User: The target is a type II toxin-antitoxin system death-on-curing family toxin from Serratia, possibly just one domain of it.

Target sequence: MIFLTAEDIAEFNAEIVPHGRQDGSKVEAVANRVLNAYHYENVTDVYRLAALYLIAISHGHIFLDGNKRTAFQSMALFLGINGIALREDAELG

Starting nanobody, numbered sequentially along the chain: QVQLQESGGGLVQAGGSLRLSCAASGSISSSYFYTWYRQAPGKQREWVATMLGTSSKYYASSVEGRFTLSRDNAKNTVYLQMNSLKPEDTAVYYCNLSQGFEDYWGQGTQVTVSS

The two are predicted to dock like this:
């Protein structure tokens, strides 16, 4: 299981909202929340962990702007690096 | 709307190298990531590598150390340099671009590694 760093999450927001602001300790808390869920709370389902990124980022008011898009991109990245594409229609175009 | 075109596939002997390209055109946002997947006949699609933004790169354990991602922002193109190729790397390689709530796929490029 490959997890996102706080740097990865923050980079998404910086790319989405180039002049956006972020609280580094809140971003770090999200990254640690997912790790703690996996290691200490027995959350081992990849889809539940992906949803945790989505919820924690979108509802956490971590960024001044772009929280929903950052949350979705982070969830999509986590799924992707763990072998799950959100859309399975590449063969159809 | 974004269109992706993979290229650079072909036939190569084991131990050889290929460089795949994924060229994107259309309305590309400032925030996106590229993912390479591969699928061999009769197998499930396998994640290969992901390139995030400006610096972060992730690799599947089966290709780490052999495959390298790079990008050319002026051309909106990501590259997958594949070295030390093995017969088990034989597959159709697909590029995926994810931006915002959107997900785009190329048609794939065949890589065949002969022993």
């Amino acid at each position: 299981m490959i997890f996102l760093t706080a740097e990865d999450i923050a980079e998404f927001n910086a790319e989405i909202v180039p002049h956006g602001r972020q609280d580094g300790s809140k971003v770090e808390a999200v990254a640690n929340r997912v790790l703690n869920a996996y290691h200490y709370e027995n959350v081992t389902d990849v889809y539940r962990l992906a949803a945790l990124y989505l919820i924690a980022i979108s509802h956490g008011h971590i960024f001044l702007d772009g929280n929903k898009r950052t949350a979705f991109q982070s969830m999509a990245l986590f799924l992707g690096i763990n072998g799950i594409a959100l859309r399975e229609d590449a063969e159809l175009g | 709307q974004v269109q992706l075109q993979e290229s650079g596939g072909g036939l190569v002997q084991a131990g050889g190298s290929l460089r795949l390209s994924c060229a994107a055109s259309g309305s590309i946002s400032s925030s996106y990531f590229y993912t390479w997947y591969r699928q061999a006949p009769g197998k499930q699609r396998e994640w290969v590598a992901t390139m995030l933004g400006t610096s972060s790169k992730y690799y599947a354990s089966s290709v780490e150390g052999r495959f390298t991602l790079s990008r050319d922002n002026a051309k909106n193109t990501v590259y997958l340099q594949m070295n030390s190729l093995k017969p088990e790397d034989t597959a159709v390689y697909y590029c995926n671009l994810s931006q915002g709530f959107e997900d785009y796929w190329g048609q794939g490029t065949q890589v065949t590694v002969s022993s």

Reply: Every structure and effect on binding here is computed, reflecting how a structure prediction model judges the interface, and none is measured.

User: What does T54Q in the binder's CDR2 do?

Reply: The predicted effect is neutral. Thr54 hydrogen-bonds to the target's Glu11 through both backbone and side chain. Gln54 keeps only the backbone bond, suggesting that the threonine hydroxyl is dispensable. The starting design remains the baseline.

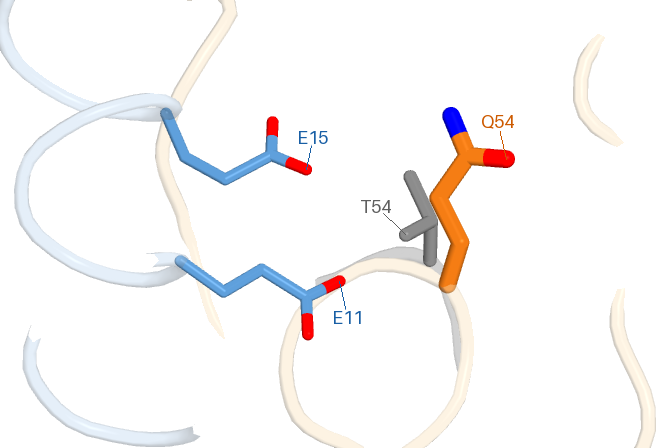
T54Q beside the target's Glu11 and Glu15, with the old side chain gray, the new one orange and target residues blue. Dashes in these pictures mark polar contacts in a single prediction; some don't hold up in repeat predictions, and the text doesn't count them.

User: And T50I with G53R, both in CDR2?

Reply: That is a large predicted loss. In the baseline, Thr50 rests against the target's Ile81, and Gly53 grazes its Glu11 and Glu15. The model cannot place the mutant reliably, so there are no new contacts to explain the loss or assign it to either mutation.

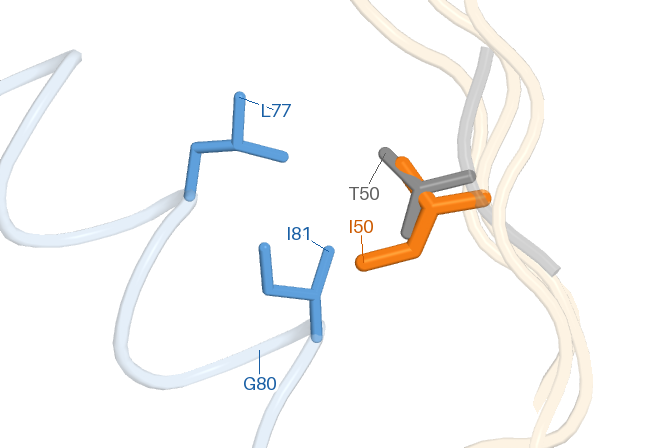
T50I with the target's Leu77, Gly80 and Ile81.

User: How about L52F and T54K in the same loop?

Reply: The pair is predicted to bind worse. Leu52 normally fits against the target's Asp8, Phe12 and Leu77, next to where Thr54 bonds to Glu11. A phenyl ring might crowd that spot, but the mutant's placement is too uncertain to tell.

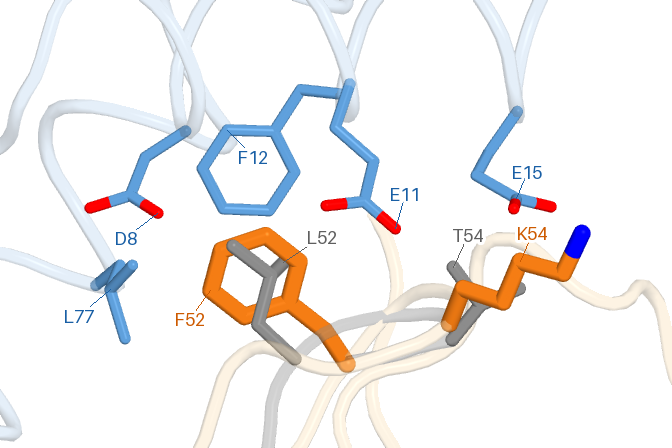
L52F and T54K with the target's Asp8, Glu11, Phe12, Glu15 and Leu77.

User: What about T54K alone?

Reply: Predicted binding is essentially unchanged, so the baseline stays. Lys54 gives up the bonds to the target's Glu11 and only brushes Glu11 and Glu15, while the binder's Trp47 gains contact with the target's Gly83. Since lysine is tolerated, L52F is the likelier cause of the previous loss.

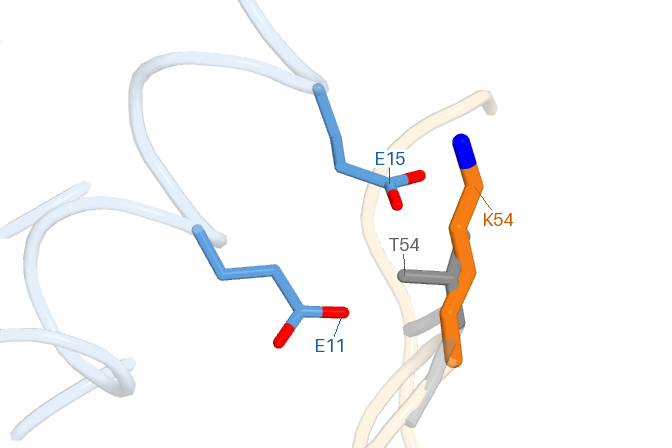
T54K near the target's Glu11 and Glu15.

User: What happens with S31F in CDR1?

Reply: It is far less likely to bind, by the model. The small Ser31 sits against the target's Glu15 and Ile16. With phenylalanine, no dependable binding arrangement emerges, so the contacts cannot tell us why.

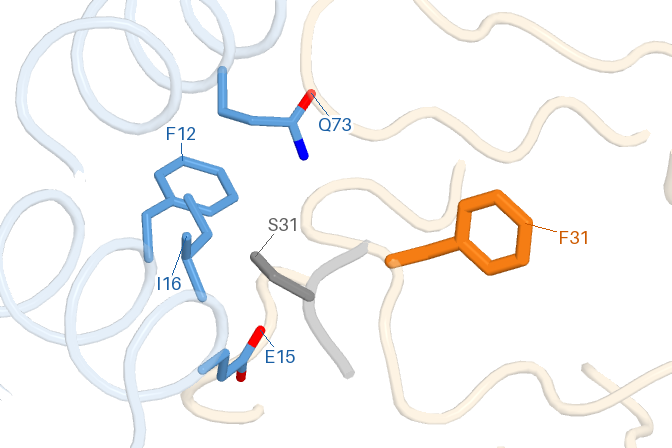
S31F laid onto the earlier design's pose, with the target's Phe12, Glu15, Ile16 and Gln73.

User: And S98N in CDR3?

Reply: This is a predicted gain, and it becomes the baseline. Ser98 lies just within reach of the target's Gln73 and Ala76, and Asn98 also skims Phe72. The longer amide could suit a polar neighbor like Gln73, though such light contacts explain little.

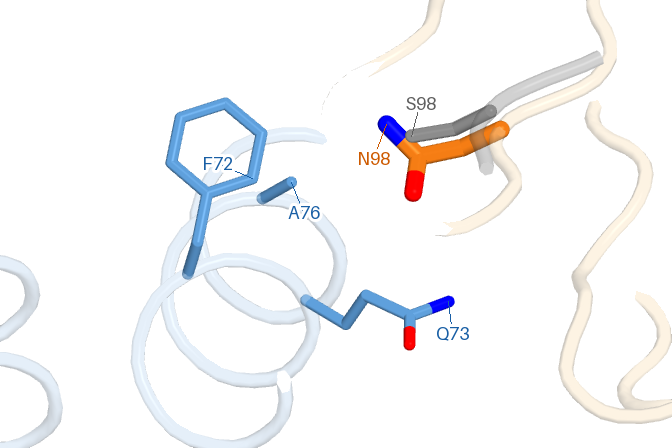
S98N with the target's Phe72, Gln73 and Ala76.

User: What does Y58H in CDR2 do?

Reply: It is predicted to bind far better and is carried forward. Tyr58 lies against the target's Ile2, Asp8 and Ile81, hydrogen-bonding to Asp8. His58 retains just the hydrogen bond.

Elsewhere, the binder's Ser30 and Ser31 gain hydrogen bonds to the target's Glu15, and Ser31 meets Ile16, while the binder's Phe101 leaves the target's Arg69. The smaller ring may let the nanobody settle into a better position.

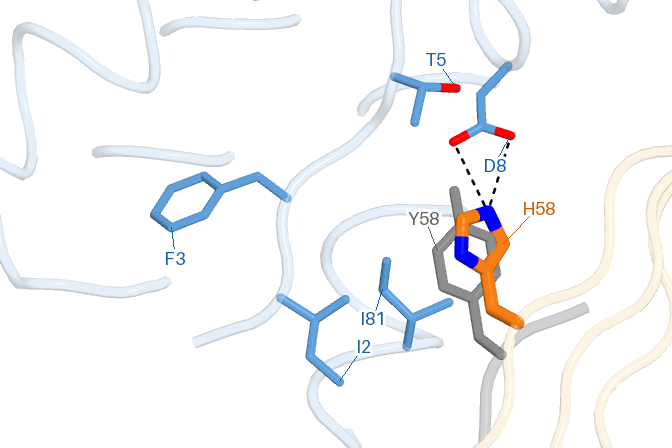
Y58H with the target's Ile2, Phe3, Thr5, Asp8 and Ile81.

User: How do T54R in CDR2 and F101H in CDR3 fare together?

Reply: The predicted effect is positive, and both join the baseline. Arg54 loses threonine's side-chain bond to the target's Glu11, but its backbone bonds to both Glu11 and Glu15, and its packing extends to Ala14. His101 leans on the target's Phe72 as Phe101 does. A long, positive side chain plausibly suits those glutamates, but neither mutation can be credited separately.

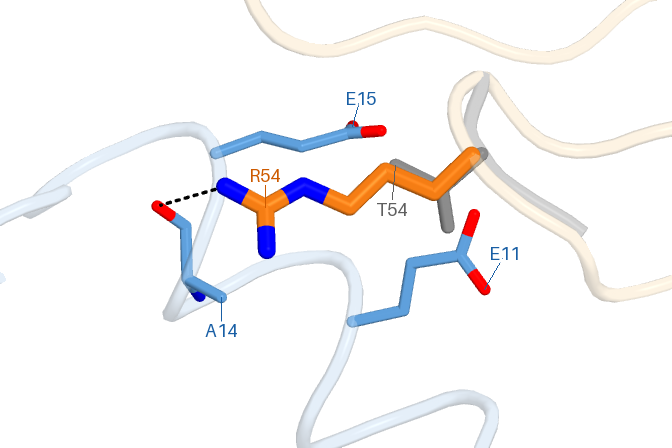
T54R with the target's Glu11, Ala14 and Glu15.

User: What about S56T in CDR2?

Reply: There is no real predicted change, and Ser56 stays. Serine hydrogen-bonds to the target's Asp8 and Glu11, whereas threonine holds only Glu11. A new backbone bond from the binder's Ser31 to the target's Gln73 may compensate.

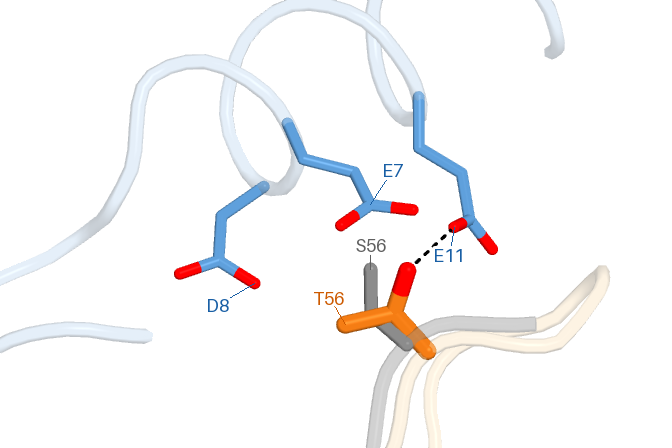
S56T with the target's Glu7, Asp8 and Glu11.

User: And S55T next door?

Reply: The predicted effect is strongly negative. Ser55 makes a backbone bond to the target's Glu11, but Thr55 is only loosely near Glu7 and Glu11. The binder's Arg54 also loses its packing on Glu11 and its hold on Glu15. Threonine's branched side chain may distort this turn.

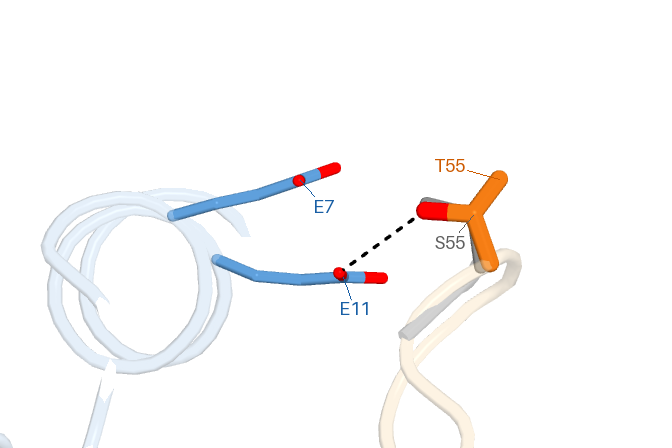
S55T with the target's Glu7 and Glu11.

User: What does Q99S in CDR3 do?

Reply: It is less likely to bind, by the model. Gln99 only grazes the target's Gln73, and the shorter serine makes no lasting contact. The binder's Ser31 gains a backbone bond to Gln73, but Arg54 loses its own to the target's Glu15, so the cost may be indirect.

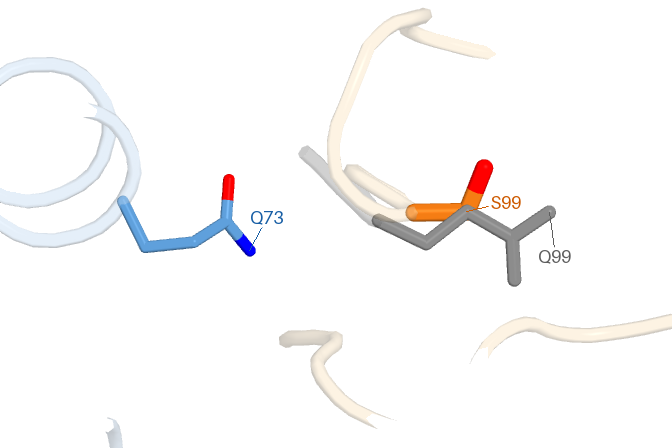
Q99S near the target's Gln73.

User: How about G53Y in CDR2 with D103G in CDR3?

Reply: Together they give a predicted loss. Tyr53 keeps glycine's backbone bond to the target's Glu11 and adds packing on Glu15, to which the binder's Arg54 now forms a salt bridge instead of a backbone bond.

Asp103 packs against the target's Leu86 and Arg87 and hydrogen-bonds to their backbone, while Gly103 scarcely reaches Arg87. Losing that anchor is a plausible cause, though the mutations are not separated.

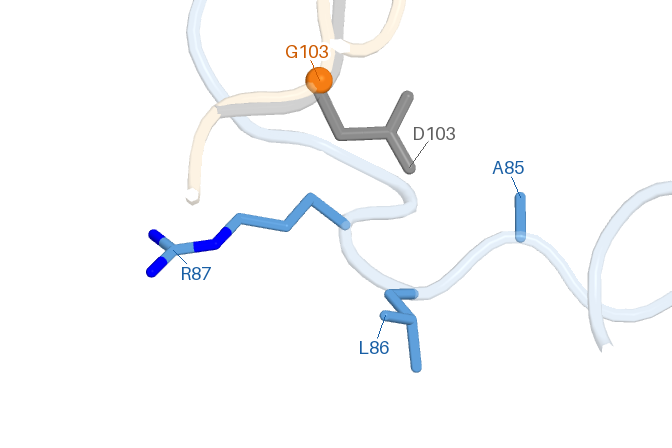
D103G with the target's Ala85, Leu86 and Arg87.

User: What happens with S29Y, S31D and Y32S in CDR1?

Reply: The trio is predicted to bind better and becomes the baseline. Asp31 keeps serine's contact with the target's Ile16, adding a salt bridge to Arg69 and a backbone bond to Gln73. Tyr29 brushes Arg69, where Ser29 has no stable contact. Ser32 retains tyrosine's light touch on Gln73 but leaves Phe12 and Glu15.

The target's Glu15 also gains packing from the binder's Ser30, and a salt bridge replaces its backbone bond from Arg54. Charge pairing is an appealing explanation, but the gain belongs to the whole set.

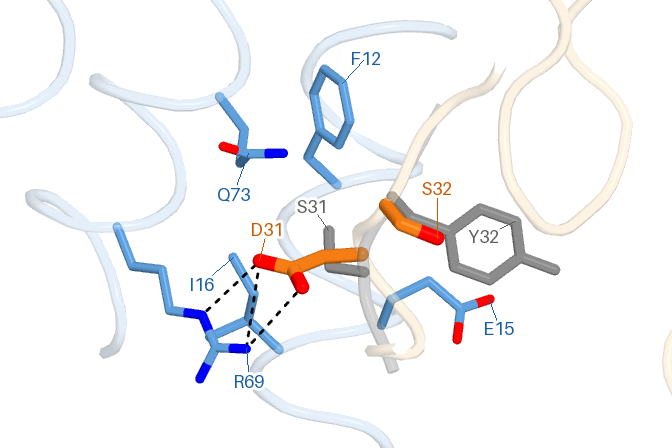
S31D and Y32S with the target's Phe12, Glu15, Ile16, Arg69 and Gln73.

User: And D31W in CDR1 with L52V and S55Y in CDR2?

Reply: This combination is predicted to bind worse. Trp31 packs on the target's Ile16 and Gln73 but cannot form the salt bridge to Arg69. The shorter Val52 keeps Phe12 and Leu77 while losing Asp8 and Glu11, and Tyr55 replaces serine's bonds to Glu11 with packing. The binder's Gly53 and Arg54 lose contacts too. New hydrogen bonds elsewhere apparently do not compensate, and no single mutation can be blamed.

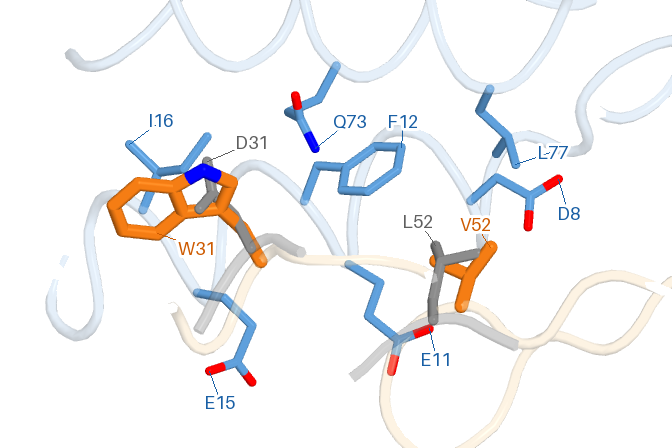
D31W and L52V with the target's Asp8, Glu11, Phe12, Glu15, Ile16, Gln73 and Leu77.

User: What does S55T do on this baseline?

Reply: It is a predicted loss. Thr55 preserves serine's backbone and side-chain bonds to the target's Glu11. However, the binder's Gly53 loses its bond to Glu11, and Arg54 loses both its packing there and its salt bridge to Glu15. Again, threonine seems to unsettle its neighbors.

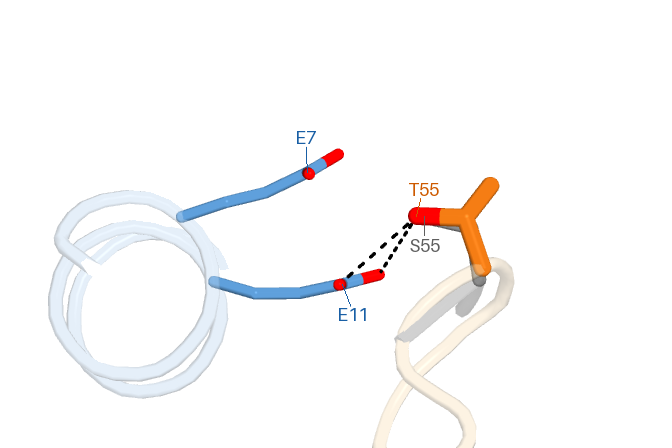
S55T beside the target's Glu7 and Glu11.

User: How about T50Y with L52I in CDR2?

Reply: The pair is much less likely to bind, by the model. Tyr50 keeps threonine's contact with the target's Ile81, reaches Leu77 and Asp8, and hydrogen-bonds to Asp8. Ile52 touches the same residues as leucine.

Despite some added packing elsewhere, the binder's Ser30, Tyr37 and Gly53 lose contacts with the target's Glu15, Gly83 and Glu11, respectively. Extra bulk or altered branching may shift the whole interface.

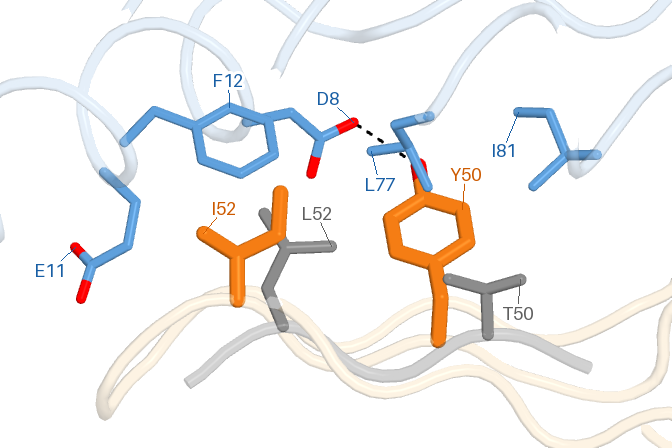
T50Y and L52I with the target's Asp8, Glu11, Phe12, Leu77 and Ile81.

User: And S55P with S56T?

Reply: Predicted binding stays about level, and the baseline stands. Pro55 has neither a hydroxyl nor a backbone NH, and loses serine's bonds to the target's Glu11. Thr56 keeps its side-chain bond to Glu11 but drops the backbone bond and the link to Asp8. Loop shape may therefore matter more at position 55 than direct bonding.

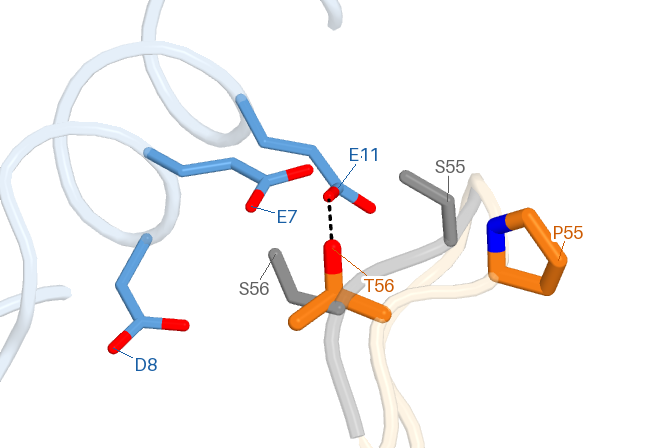
S55P and S56T with the target's Glu7, Asp8 and Glu11.

User: What does N98L in CDR3 do?

Reply: It brings a large predicted loss. In this baseline, Asn98 hydrogen-bonds to the target's Gln73. Leucine is similar in size but nonpolar, and packs against Ala76 and Leu86 instead, while the binder's Arg54 loses packing on the target's Glu11. The site seems to prefer a polar partner for Gln73.

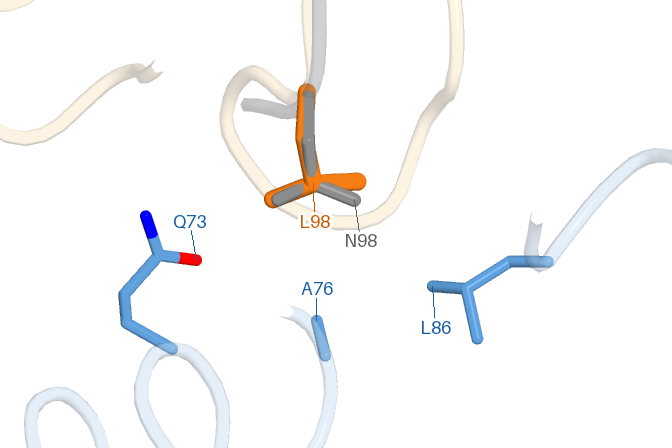
N98L with the target's Gln73, Ala76 and Leu86.

User: What about Y29G, D31E and S32N in CDR1?

Reply: They are predicted to bind far worse. Glu31 reproduces aspartate's contacts with the target's Ile16, Arg69 and Gln73. Gly29 loses tyrosine's faint contact with Arg69, and Asn32 skims Phe12 as well as Gln73. The binder's Ser30 loses its bond and packing with the target's Glu15. The loop may be reshaped, though which mutation is responsible is unclear.

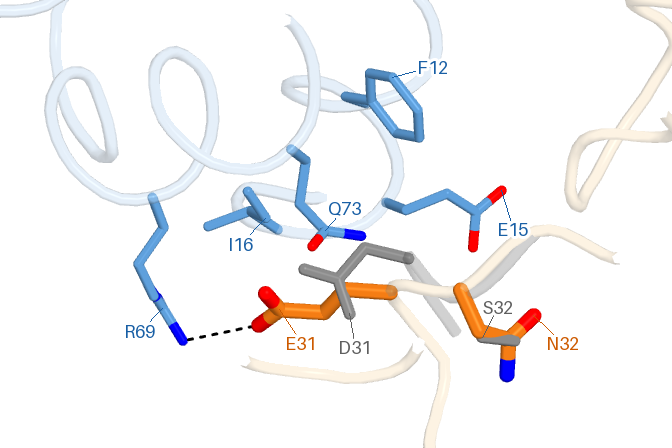
D31E and S32N with the target's Phe12, Glu15, Ile16, Arg69 and Gln73.

User: Which design comes out best, and what does this target want?

Reply: The best is the baseline from round 13, carrying S29Y, S31D, Y32S, T54R, Y58H, S98N and F101H. It is predicted to bind far better than the start, with a confidently modelled interface.

Its sequence: QVQLQESGGGLVQAGGSLRLSCAASGSIYSDSFYTWYRQAPGKQREWVATMLGRSSKHYASSVEGRFTLSRDNAKNTVYLQMNSLKPEDTAVYYCNLNQGHEDYWGQGTQVTVSS

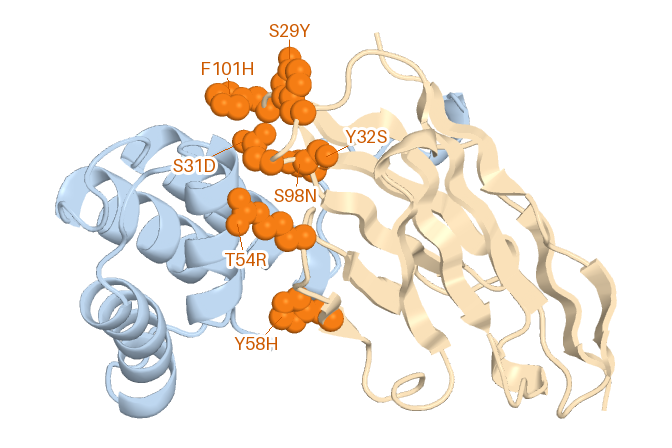
The final complex, with the target pale blue, the binder pale orange and side chains that differ from the start as orange spheres.

The predictions favor a polar CDR2 facing the target's acidic Asp8, Glu11 and Glu15. Histidine at binder position 58 gives the clearest single gain, while Gly53, Arg54, Ser55 and Ser56 supply hydrogen bonds. In CDR1, the favored loop places Ser30 against the target's Glu15 and an acidic Asp31 against its Arg69. In CDR3, it is a polar Asn98 for the target's Gln73, a ring at 101 for Phe72, and Asp103 for the backbone of Leu86 and Arg87.

The target's hydrophobic Phe12, Ala76, Leu77 and Ile81 are covered by the binder's Phe33, Trp47, Thr50 and Leu52. Framework Tyr37, Arg45 and Trp105 meet the target's Gly80 to Asp89 stretch, though neither these nor Phe33 and Trp47 are varied here.

The predictions argue against phenylalanine at binder position 31, threonine at 55, leucine at 98 and serine at 99. Every variant changing Thr50, Leu52, Gly53 or Asp103 is also a predicted loss, although always alongside other mutations. Overall, they favor side chains that match the local charge and preserve the contacts of neighboring residues.